# Shaping a minibinder against a Desulfovibrio DUF6573 protein

The target is a DUF6573 family protein from Desulfovibrio, or possibly one domain of it: MKDEQFEYIHVYSRRKALEDGVLVDVSEQARQTGFKVPVAVSQALYAGYIAPDEELLKDGQSVEGRLHDLLTMVQAAAVKRWDGSRVEFDCIFLMRPRIIEKVRCVATIGPGDNGEAVLTVFMPLDE

The starting design is a 90-residue minibinder: EIEEKKTTIEVPMDGDELSDEQFIELAEKMREEYKKVKEEYGDRFNGTYNVSMPDGEKKYKGITLTFKPKKDKNGNPYLEVEIIFKIKKQ

Predicted structure:
């Protein structure tokens, strides 16, 4: 029995994850921070902690500032915890006056849709 | 044309790190200084900042923060934060 015409397996690609909004592309700011590969952040991490609400915006917080700090912490963690493909670190976010949240973050480097190196930053529950 | 306003805040440290309460103190002092500048200069100031990584020099939109760990005369560690606000001249 040969059913080799069935190439219907749809691999959930990185391009599709970006189109669906499961990943948020942050490659332009990552390049400005010194990254040389495409970078994406999981939607849950982005919406929950990177994108400030209106009150945080009034206090001078910003997507750009939070993302800069997150990406800089990825670089620092990678230097200290060398395994070549994965690091974990905690990032502290001010969520409202006098309230912080400590968020466990994971950064991985792996192959993109064309085998190129890509970086993804997410929370353990996003896996 | 840009005018700069410089100020400094200090926060106690636990060794080389900030405890949760000290981190909250950092955030509150930054918010206070931010609000003073925003109130004084209005639309001439459109800066943003973040304090998730209070280490080294951080250049944000319209604000530069420089975090300097120090010790006082008694050897107690504290964090000195130099803040530069960039203000448009009219």
């Amino acid at each position: 029995m040969k059913d080799e015409q069935f190439e219907y397996i749809h691999v959930y690609s990185r391009r599709k994850a970006l189109e669906d909004g499961v990943l948020v592309d942050v490659s332009e700011q990552a390049r400005q921070t010194g990254f040389k590969v495409p970078v994406a952040v999981s939607q849950a991490l982005y919406a929950g902690y990177i994108a400030p609400d209106e009150e945080l915006l009034k206090d001078g917080q910003s997507v750009e500032g939070r993302l800069h700090d997150l990406l800089t912490m990825v670089q620092a963690a990678a230097v200290k915890r060398w395994d070549g493909s994965r690091v974990e670190f905690d990032c502290i976010f001010l969520m409202r006056p006098r309230i912080i949240e400590k968020v466990r973050c994971v950064a991985t480097i792996g192959p993109g849709d064309n085998g190129e190196a890509v970086l993804t930053v997410f929370m353990p529950l996003d896996e | 044309e840009i005018e700069e306003k410089k100020t400094t805040i200090e926060v106690p440290m636990d060794g080389d790190e900030l405890s949760d309460e000290q981190f909250i103190e950092l955030a509150e002092k930054m918010r206070e200084e931010y609000k003073k500048v925003k109130e004084e200069y209005g639309d001439r100031f459109n800066g943003t900042y973040n304090v998730s990584m209070p280490d080294g020099e951080k250049k944000y939109k319209g604000i530069t923060l420089t975090f300097k760990p120090k010790k006082d005369k008694n050897g107690n560690p504290y964090l000195e934060v130099e803040i530069i606000f960039k203000i448009k001249k009219q």

The site runs across helices, strands and loops of the target. Its Asp69 sits on a helix beside Gly65, His68, Thr72 and Met73. Its Asp59 leads into a loop at Gly60, where the backbone is open to hydrogen bonding. Its strands offer the hydrophobic Ile92, Leu94 and Ile100, with Arg98 on a loop nearby.

The binder starts with its first helix against the hydrophobic patch and the target's Asp59, while a loop spanning binder residues 48 to 53 and the second strand converge on the target's Asp69. All structures and binding outcomes here come from computation, not from measurement. Each mutant is built from and compared with the best design so far, the incumbent.

## The contacts around the target's Asp69

When I24L+Y60L is applied, binding is predicted to weaken, so the starting design remains the incumbent. On the binder's second strand, Tyr60 lies against the target's Gly65, His68 and Asp69 and hydrogen bonds to that aspartate. Leucine has no hydroxyl and keeps only the histidine contact. On the binder's helix, Leu24 still meets the target's Arg98 but loses Ile100. New polar contacts, including a salt bridge from the binder's Lys58 to the target's Asp69, apparently fail to compensate.

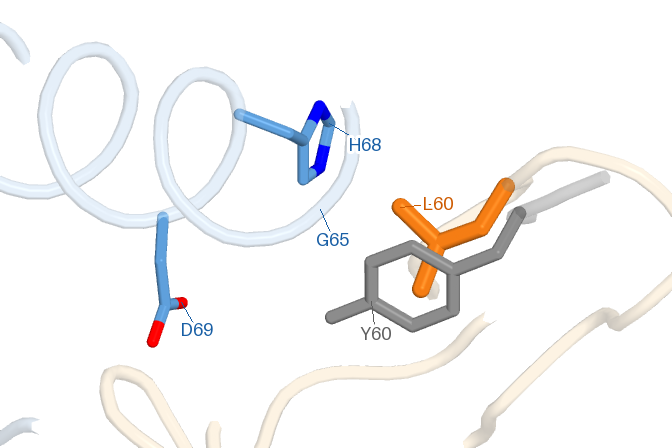
Y60L beside the target's Gly65, His68 and Asp69, with the old side chain gray, the new one orange and target residues blue. In every panel, a dashed line is a polar contact in that particular model; the discussion ignores those that don't recur across predictions.

Consider F23W+S52P, which is expected to worsen binding greatly. The binder's Trp23 touches the target's Ile92 and Ile100, just as phenylalanine does. The loop changes more: the binder's Ser52 hydrogen bonds to the target's Ile92 backbone and, through its own backbone, to Asp69. Proline has neither a hydroxyl nor an amide hydrogen, and it only grazes the aspartate. The binder's neighboring Met53 also loses its backbone bond there, making the loop the likelier source of trouble.

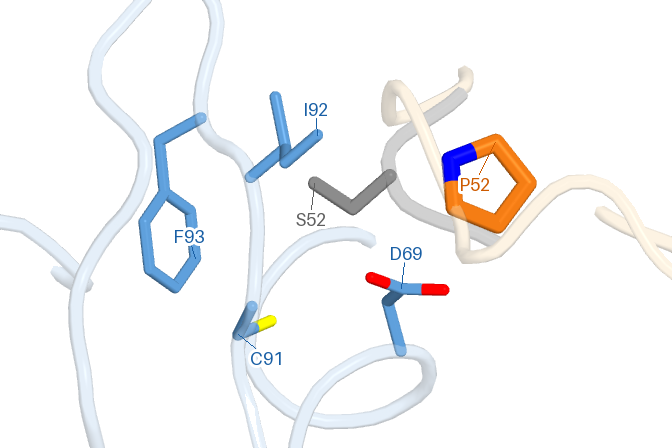
S52P with the target's Asp69, Cys91, Ile92 and Phe93.

What E21R+Y34R does, basically, is leave predicted binding about where it was, and the incumbent stays. The binder's Glu21 only brushes the target's Arg98, and arginine in its place finds no lasting partner. Farther along the helix, Arg34 keeps tyrosine's contacts with the target's Asp59 and Gly60 and adds a hydrogen bond to the target's Lys58 backbone. Losses elsewhere, including the salt bridge from the binder's Asp20 to the target's Lys102, may offset that gain.

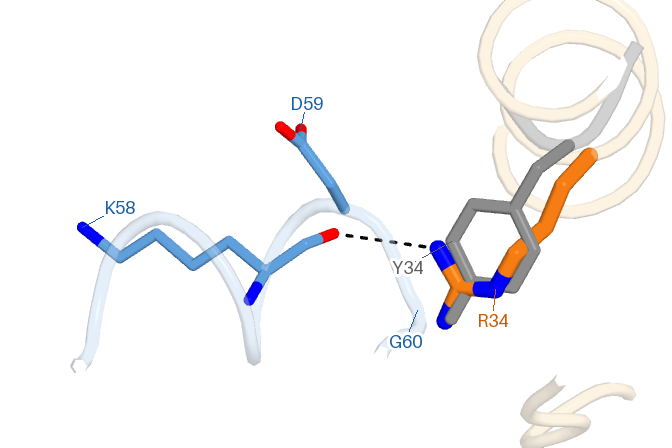
Y34R with the target's Lys58, Asp59 and Gly60.

Relative to the incumbent, E28A+S52T weakens the modelled association. Alanine gives up the contact between the binder's helical Glu28 and the target's Arg98. In the binder's loop, Thr52 keeps the backbone bond to the target's Asp69 and rests against Ile92 and Phe93, but loses serine's hydrogen bond to the Ile92 backbone. The extra methyl group may turn the hydroxyl away, though either replacement could carry the cost.

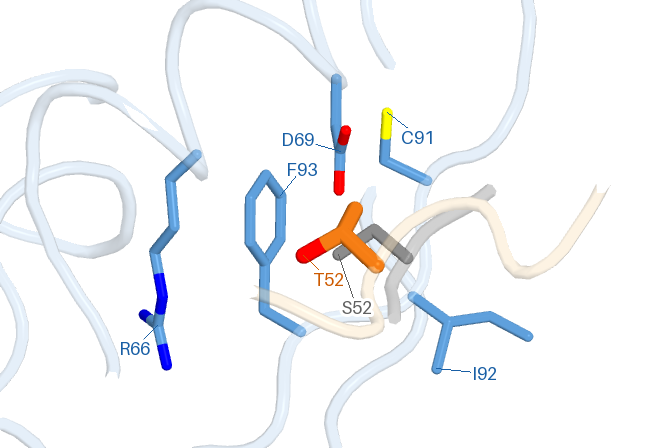
S52T among the target's Arg66, Asp69, Cys91, Ile92 and Phe93.

## The binder's first helix and the loop around its Tyr49

Should Y34F+Y49I be adopted, the target is expected to be held far more weakly. Both binder tyrosines sit against the target's Gly60. Without its hydroxyl, the binder's Phe34 loses touch with the target's Asp59. In the loop, Ile49 retains the backbone-to-backbone bond with the target's Gly60, but neither the packing there nor the hydrogen bond to the Asp59 backbone. The binder's Ser52 and Met53 also lose their backbone bonds to the target's Asp69, suggesting a disturbance that travels along the loop.

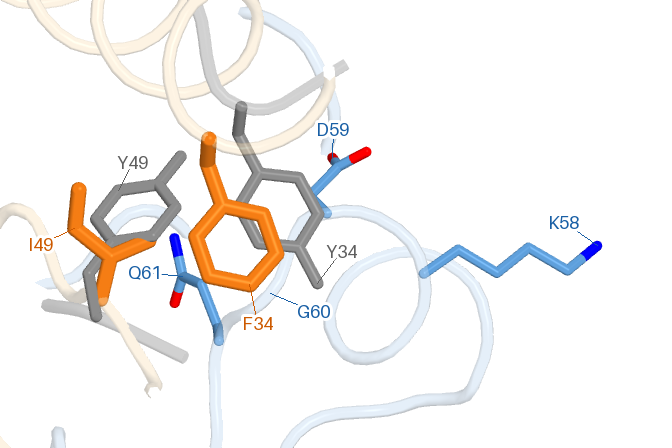
Y49I and Y34F with the target's Lys58, Asp59, Gly60 and Gln61.

When D20E+E28F is applied to the helix, the computed interaction weakens. The binder's Asp20 lies against the target's Ile100 and pairs with Lys102, whereas the longer glutamate hardly engages either. Keeping a charge does not guarantee keeping a salt bridge. The binder's Phe28 still meets the target's Arg98, though it offers no opposite charge, and the binder's Met53 again loses its backbone bond.

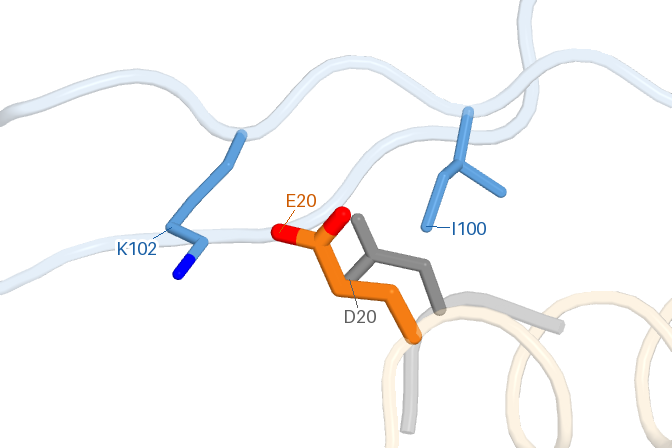
D20E beside the target's Ile100 and Lys102.

Consider Y49L+N50M, which makes predicted binding much worse. In the incumbent's loop, Asn50 nestles among the target's Gly65, Arg66 and Asp69 and hydrogen bonds to the aspartate, while Tyr49 bonds to the target's Asp59 backbone. Neither new side chain can donate such a bond. That is a plausible cause, but the mutant cannot be placed reliably on the target, so its contacts are unknown.

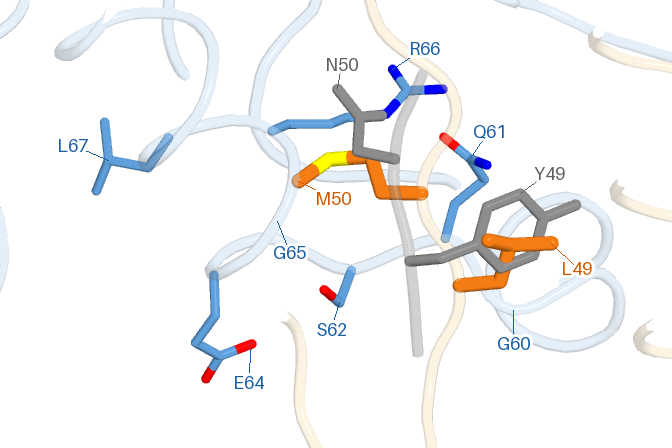
N50M and Y49L laid onto the earlier design's pose, near target residues including Gly60, Gly65 and Arg66.

What N50D+Y60S does is sharply reduce expected binding. The binder's Asp50 puts a negative charge beside the target's Asp69, probably turning a hydrogen bond into a repulsion. On the binder's strand, the short Ser60 maintains none of tyrosine's contacts. The binder's Lys58 again picks up a salt bridge to that aspartate, without rescuing the mutant.

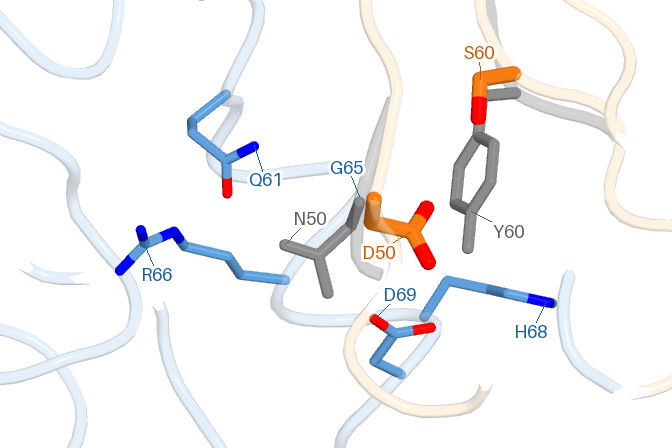
N50D and Y60S with the target's Gln61, Gly65, Arg66, His68 and Asp69.

Relative to the incumbent, I24P+Y49I greatly weakens the predicted association. No trustworthy bound arrangement emerges, leaving only chemistry to suggest why. Proline may distort the binder's helix where Ile24 meets the target's Arg98 and Ile100, and isoleucine in the loop lacks the ring and hydroxyl that suit the target's Gly60 and Asp59.

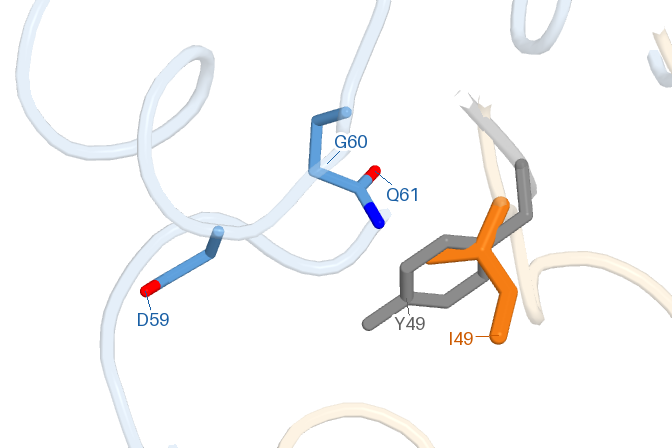
Y49I with the target's Asp59, Gly60 and Gln61.

## The binder's second strand and the target's aspartates

Should R31S+K58R be adopted, the target is predicted to be held far more tightly, and this mutant becomes the incumbent. On the binder's strand, Lys58 only skims the target's His68, Asp69 and Thr72. Arginine engages them properly, with a hydrogen bond to the histidine's backbone, a salt bridge to the aspartate, and both a hydrogen bond and close packing with the threonine. Its broad guanidinium group can serve several acceptors at once.

On the binder's helix, Ser31 exchanges arginine's salt bridge with the target's Asp59 for a hydrogen bond. The strand contacts look like the stronger explanation, but neither replacement is tested alone. Both carry forward.

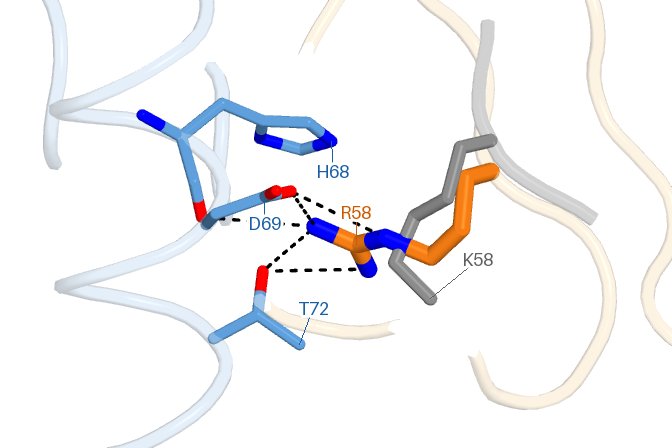
K58R with the target's His68, Asp69 and Thr72.

When Y49R+Y60R is applied to this new incumbent, modelled binding falls steeply. Arginines might seem natural partners for the target's Asp59 and Asp69, but they take aromatic rings out of the binder's loop and strand. The mutant has no dependable placement to inspect, so we can only infer that opposite charge is a poor substitute for the fit of one or both tyrosines.

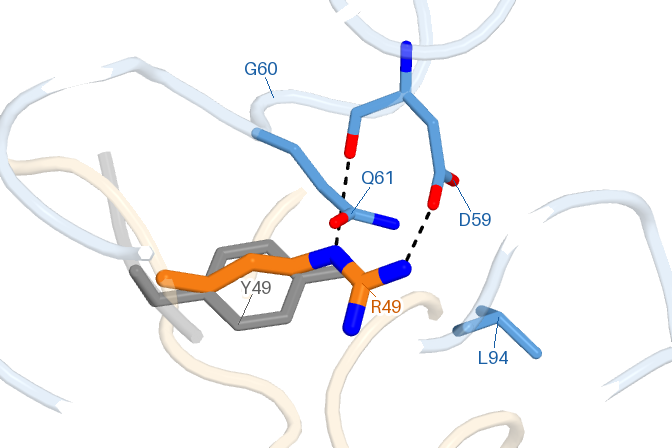
Y49R with the target's Asp59, Gly60, Gln61 and Leu94.

Consider I24S+R58N, which is predicted to worsen binding severely. The binder's Asn58, probably too short, loses arginine's whole network with the target's His68, Asp69 and Thr72. On the helix, Ser24 no longer holds against the target's Arg98. The binder shifts position, and its Glu21 and Glu28 lose the salt bridges they make to that arginine in the incumbent.

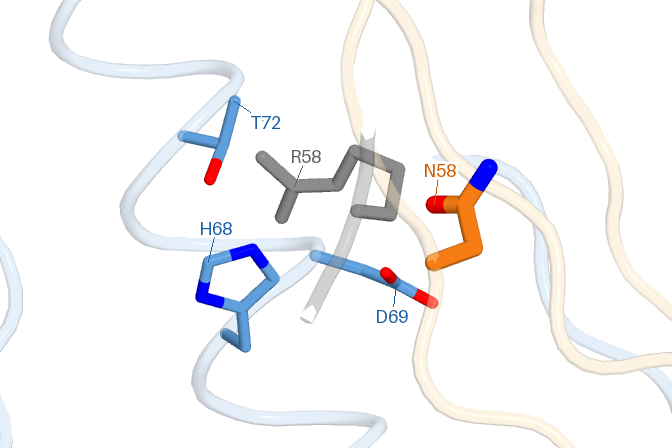
R58N with the target's His68, Asp69 and Thr72.

## The helix face over the target's Leu94 and Arg98

What D20E+I24Q does is cut computed binding by a wide margin. This time the binder's Glu20 keeps the salt bridge with the target's Lys102, though it leaves Ile100. The binder's Gln24 hydrogen bonds to the target's backbone at Arg98 and Ile100 and touches Ile99. Meanwhile, the binder's Ala27 parts from the target's Leu94, and the salt bridges to Arg98 disappear. The new hydrogen bonds seem to come at the expense of a well-seated helix.

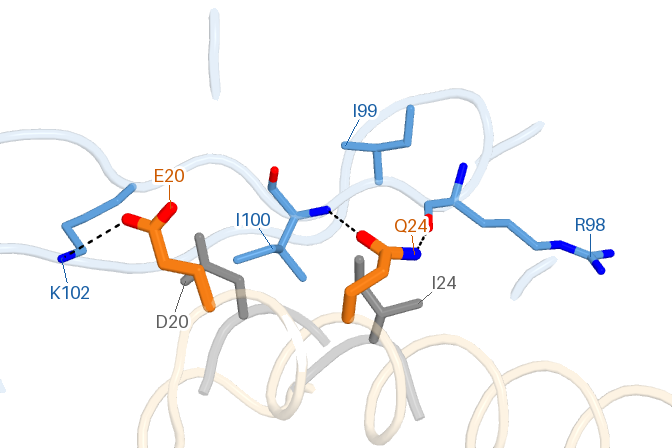
I24Q and D20E with the target's Arg98, Ile99, Ile100 and Lys102.

Relative to the incumbent, I24T+Y49R leaves the predicted association far weaker. The binder's Thr24 still touches the target's Arg98. Its Arg49 preserves the hydrogen bonds to the target's Asp59 and Gly60 and adds a salt bridge to the aspartate, but no longer lies against the glycine. The binder's Lys35 loses its own bridge to that aspartate, and its Asp20 and Glu21 also shed contacts. These exchanges only partly explain so large a drop.

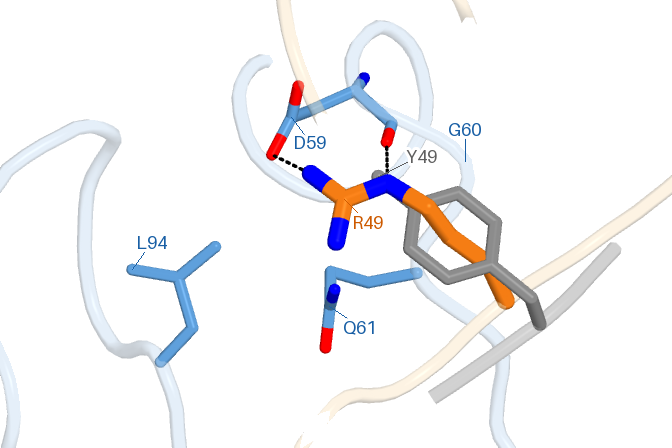
Y49R alongside the target's Asp59, Gly60, Gln61 and Leu94.

Should A27W+S52G be adopted, the expected hold on the target is much looser. The binder's Ala27 touches only the target's Leu94, while tryptophan also reaches Gln61, Phe93 and Ile100. In the binder's loop, Gly52 keeps the backbone bond to the target's Asp69 but loses the packing there and the bond to Ile92. A more flexible, less anchored loop may outweigh the added surface, or tryptophan may itself fit poorly.

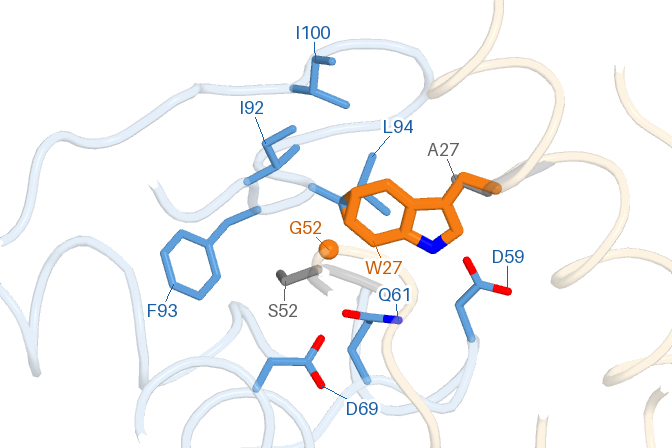
S52G and A27W with target residues including Gln61, Asp69, Ile92, Phe93, Leu94 and Ile100.

When A27Y+K59R is applied, predicted binding strengthens, and the mutant becomes the incumbent. Neither position changes partners: the binder's Tyr27 meets the target's Leu94, and its Arg59, on the strand, keeps a backbone bond to the target's His68. Elsewhere, the binder's Ile24, Tyr34 and Thr48 gain contacts with the target's Ile100, Lys58 and Gly60, respectively, while its Asp20, Tyr49 and Asn50 give some up, including Tyr49's bond to the target's Asp59 backbone. The new ring may cover the leucine more fully, but the contacts do not settle the cause.

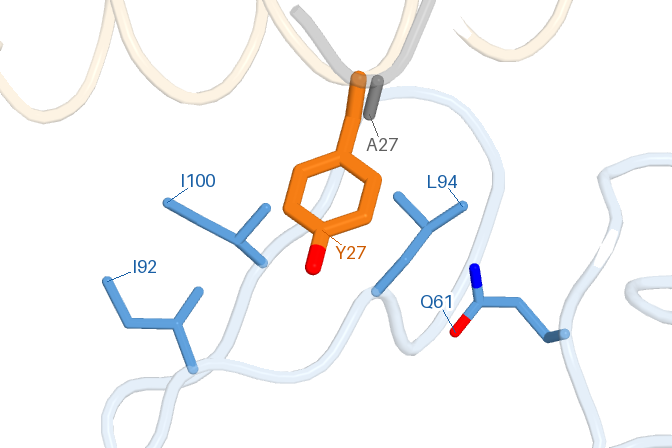
A27Y with the target's Gln61, Ile92, Leu94 and Ile100.

## The whole interface

The best design carries A27Y+R31S+K58R+K59R and is predicted to bind far better than the start, with a confidently modelled interface: EIEEKKTTIEVPMDGDELSDEQFIELYEKMSEEYKKVKEEYGDRFNGTYNVSMPDGERRYKGITLTFKPKKDKNGNPYLEVEIIFKIKKQ

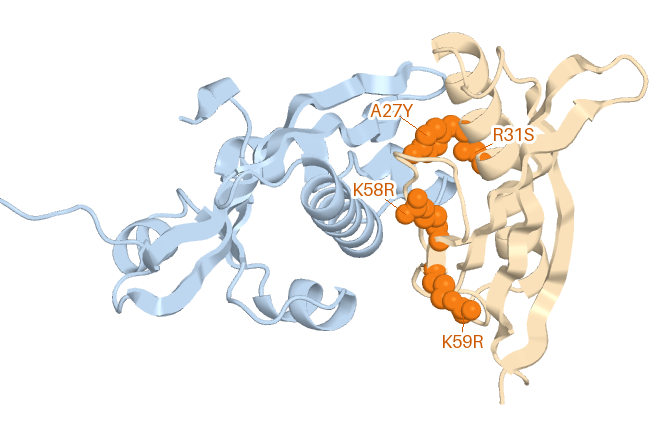
The final complex, with the target pale blue, the binder pale orange and side chains that differ from the start as orange spheres.

Because replacements always come in pairs, each position's preference is an inference. Around the target's Asp69, the predictions favor hydrogen bond donors: the binder's compact Asn50 and Ser52, which in the final model both bond to that aspartate and to the target's Ile92 backbone. On the binder's strand they favor Tyr60 against the target's His68, along with Arg58 and possibly Arg59. Arg58 deserves some caution, since its network appears in the earlier incumbent but is not among the final model's contacts.

At the target's Asp59 and Gly60, the predictions favor the binder's Tyr49, perhaps mainly for its ring, with Ser31, Tyr34 and Lys35 alongside. Over the target's hydrophobic strands, they favor a binder helix presenting Phe23, Ile24 and Tyr27, flanked by the acidic Glu21 and Glu28 to pair with the target's Arg98.

The predictions argue against a negative charge beside the target's Asp69, against proline, threonine or glycine for the binder's Ser52, and against aliphatic residues or arginine for its Tyr49 and Tyr60. They also disfavor every mutant that replaces the binder's Ile24, even with leucine. What they reward is polar contact added while the loop's hydrogen bonds to the target's Asp69 and Ile92 and the helix's hydrophobic fit stay in place.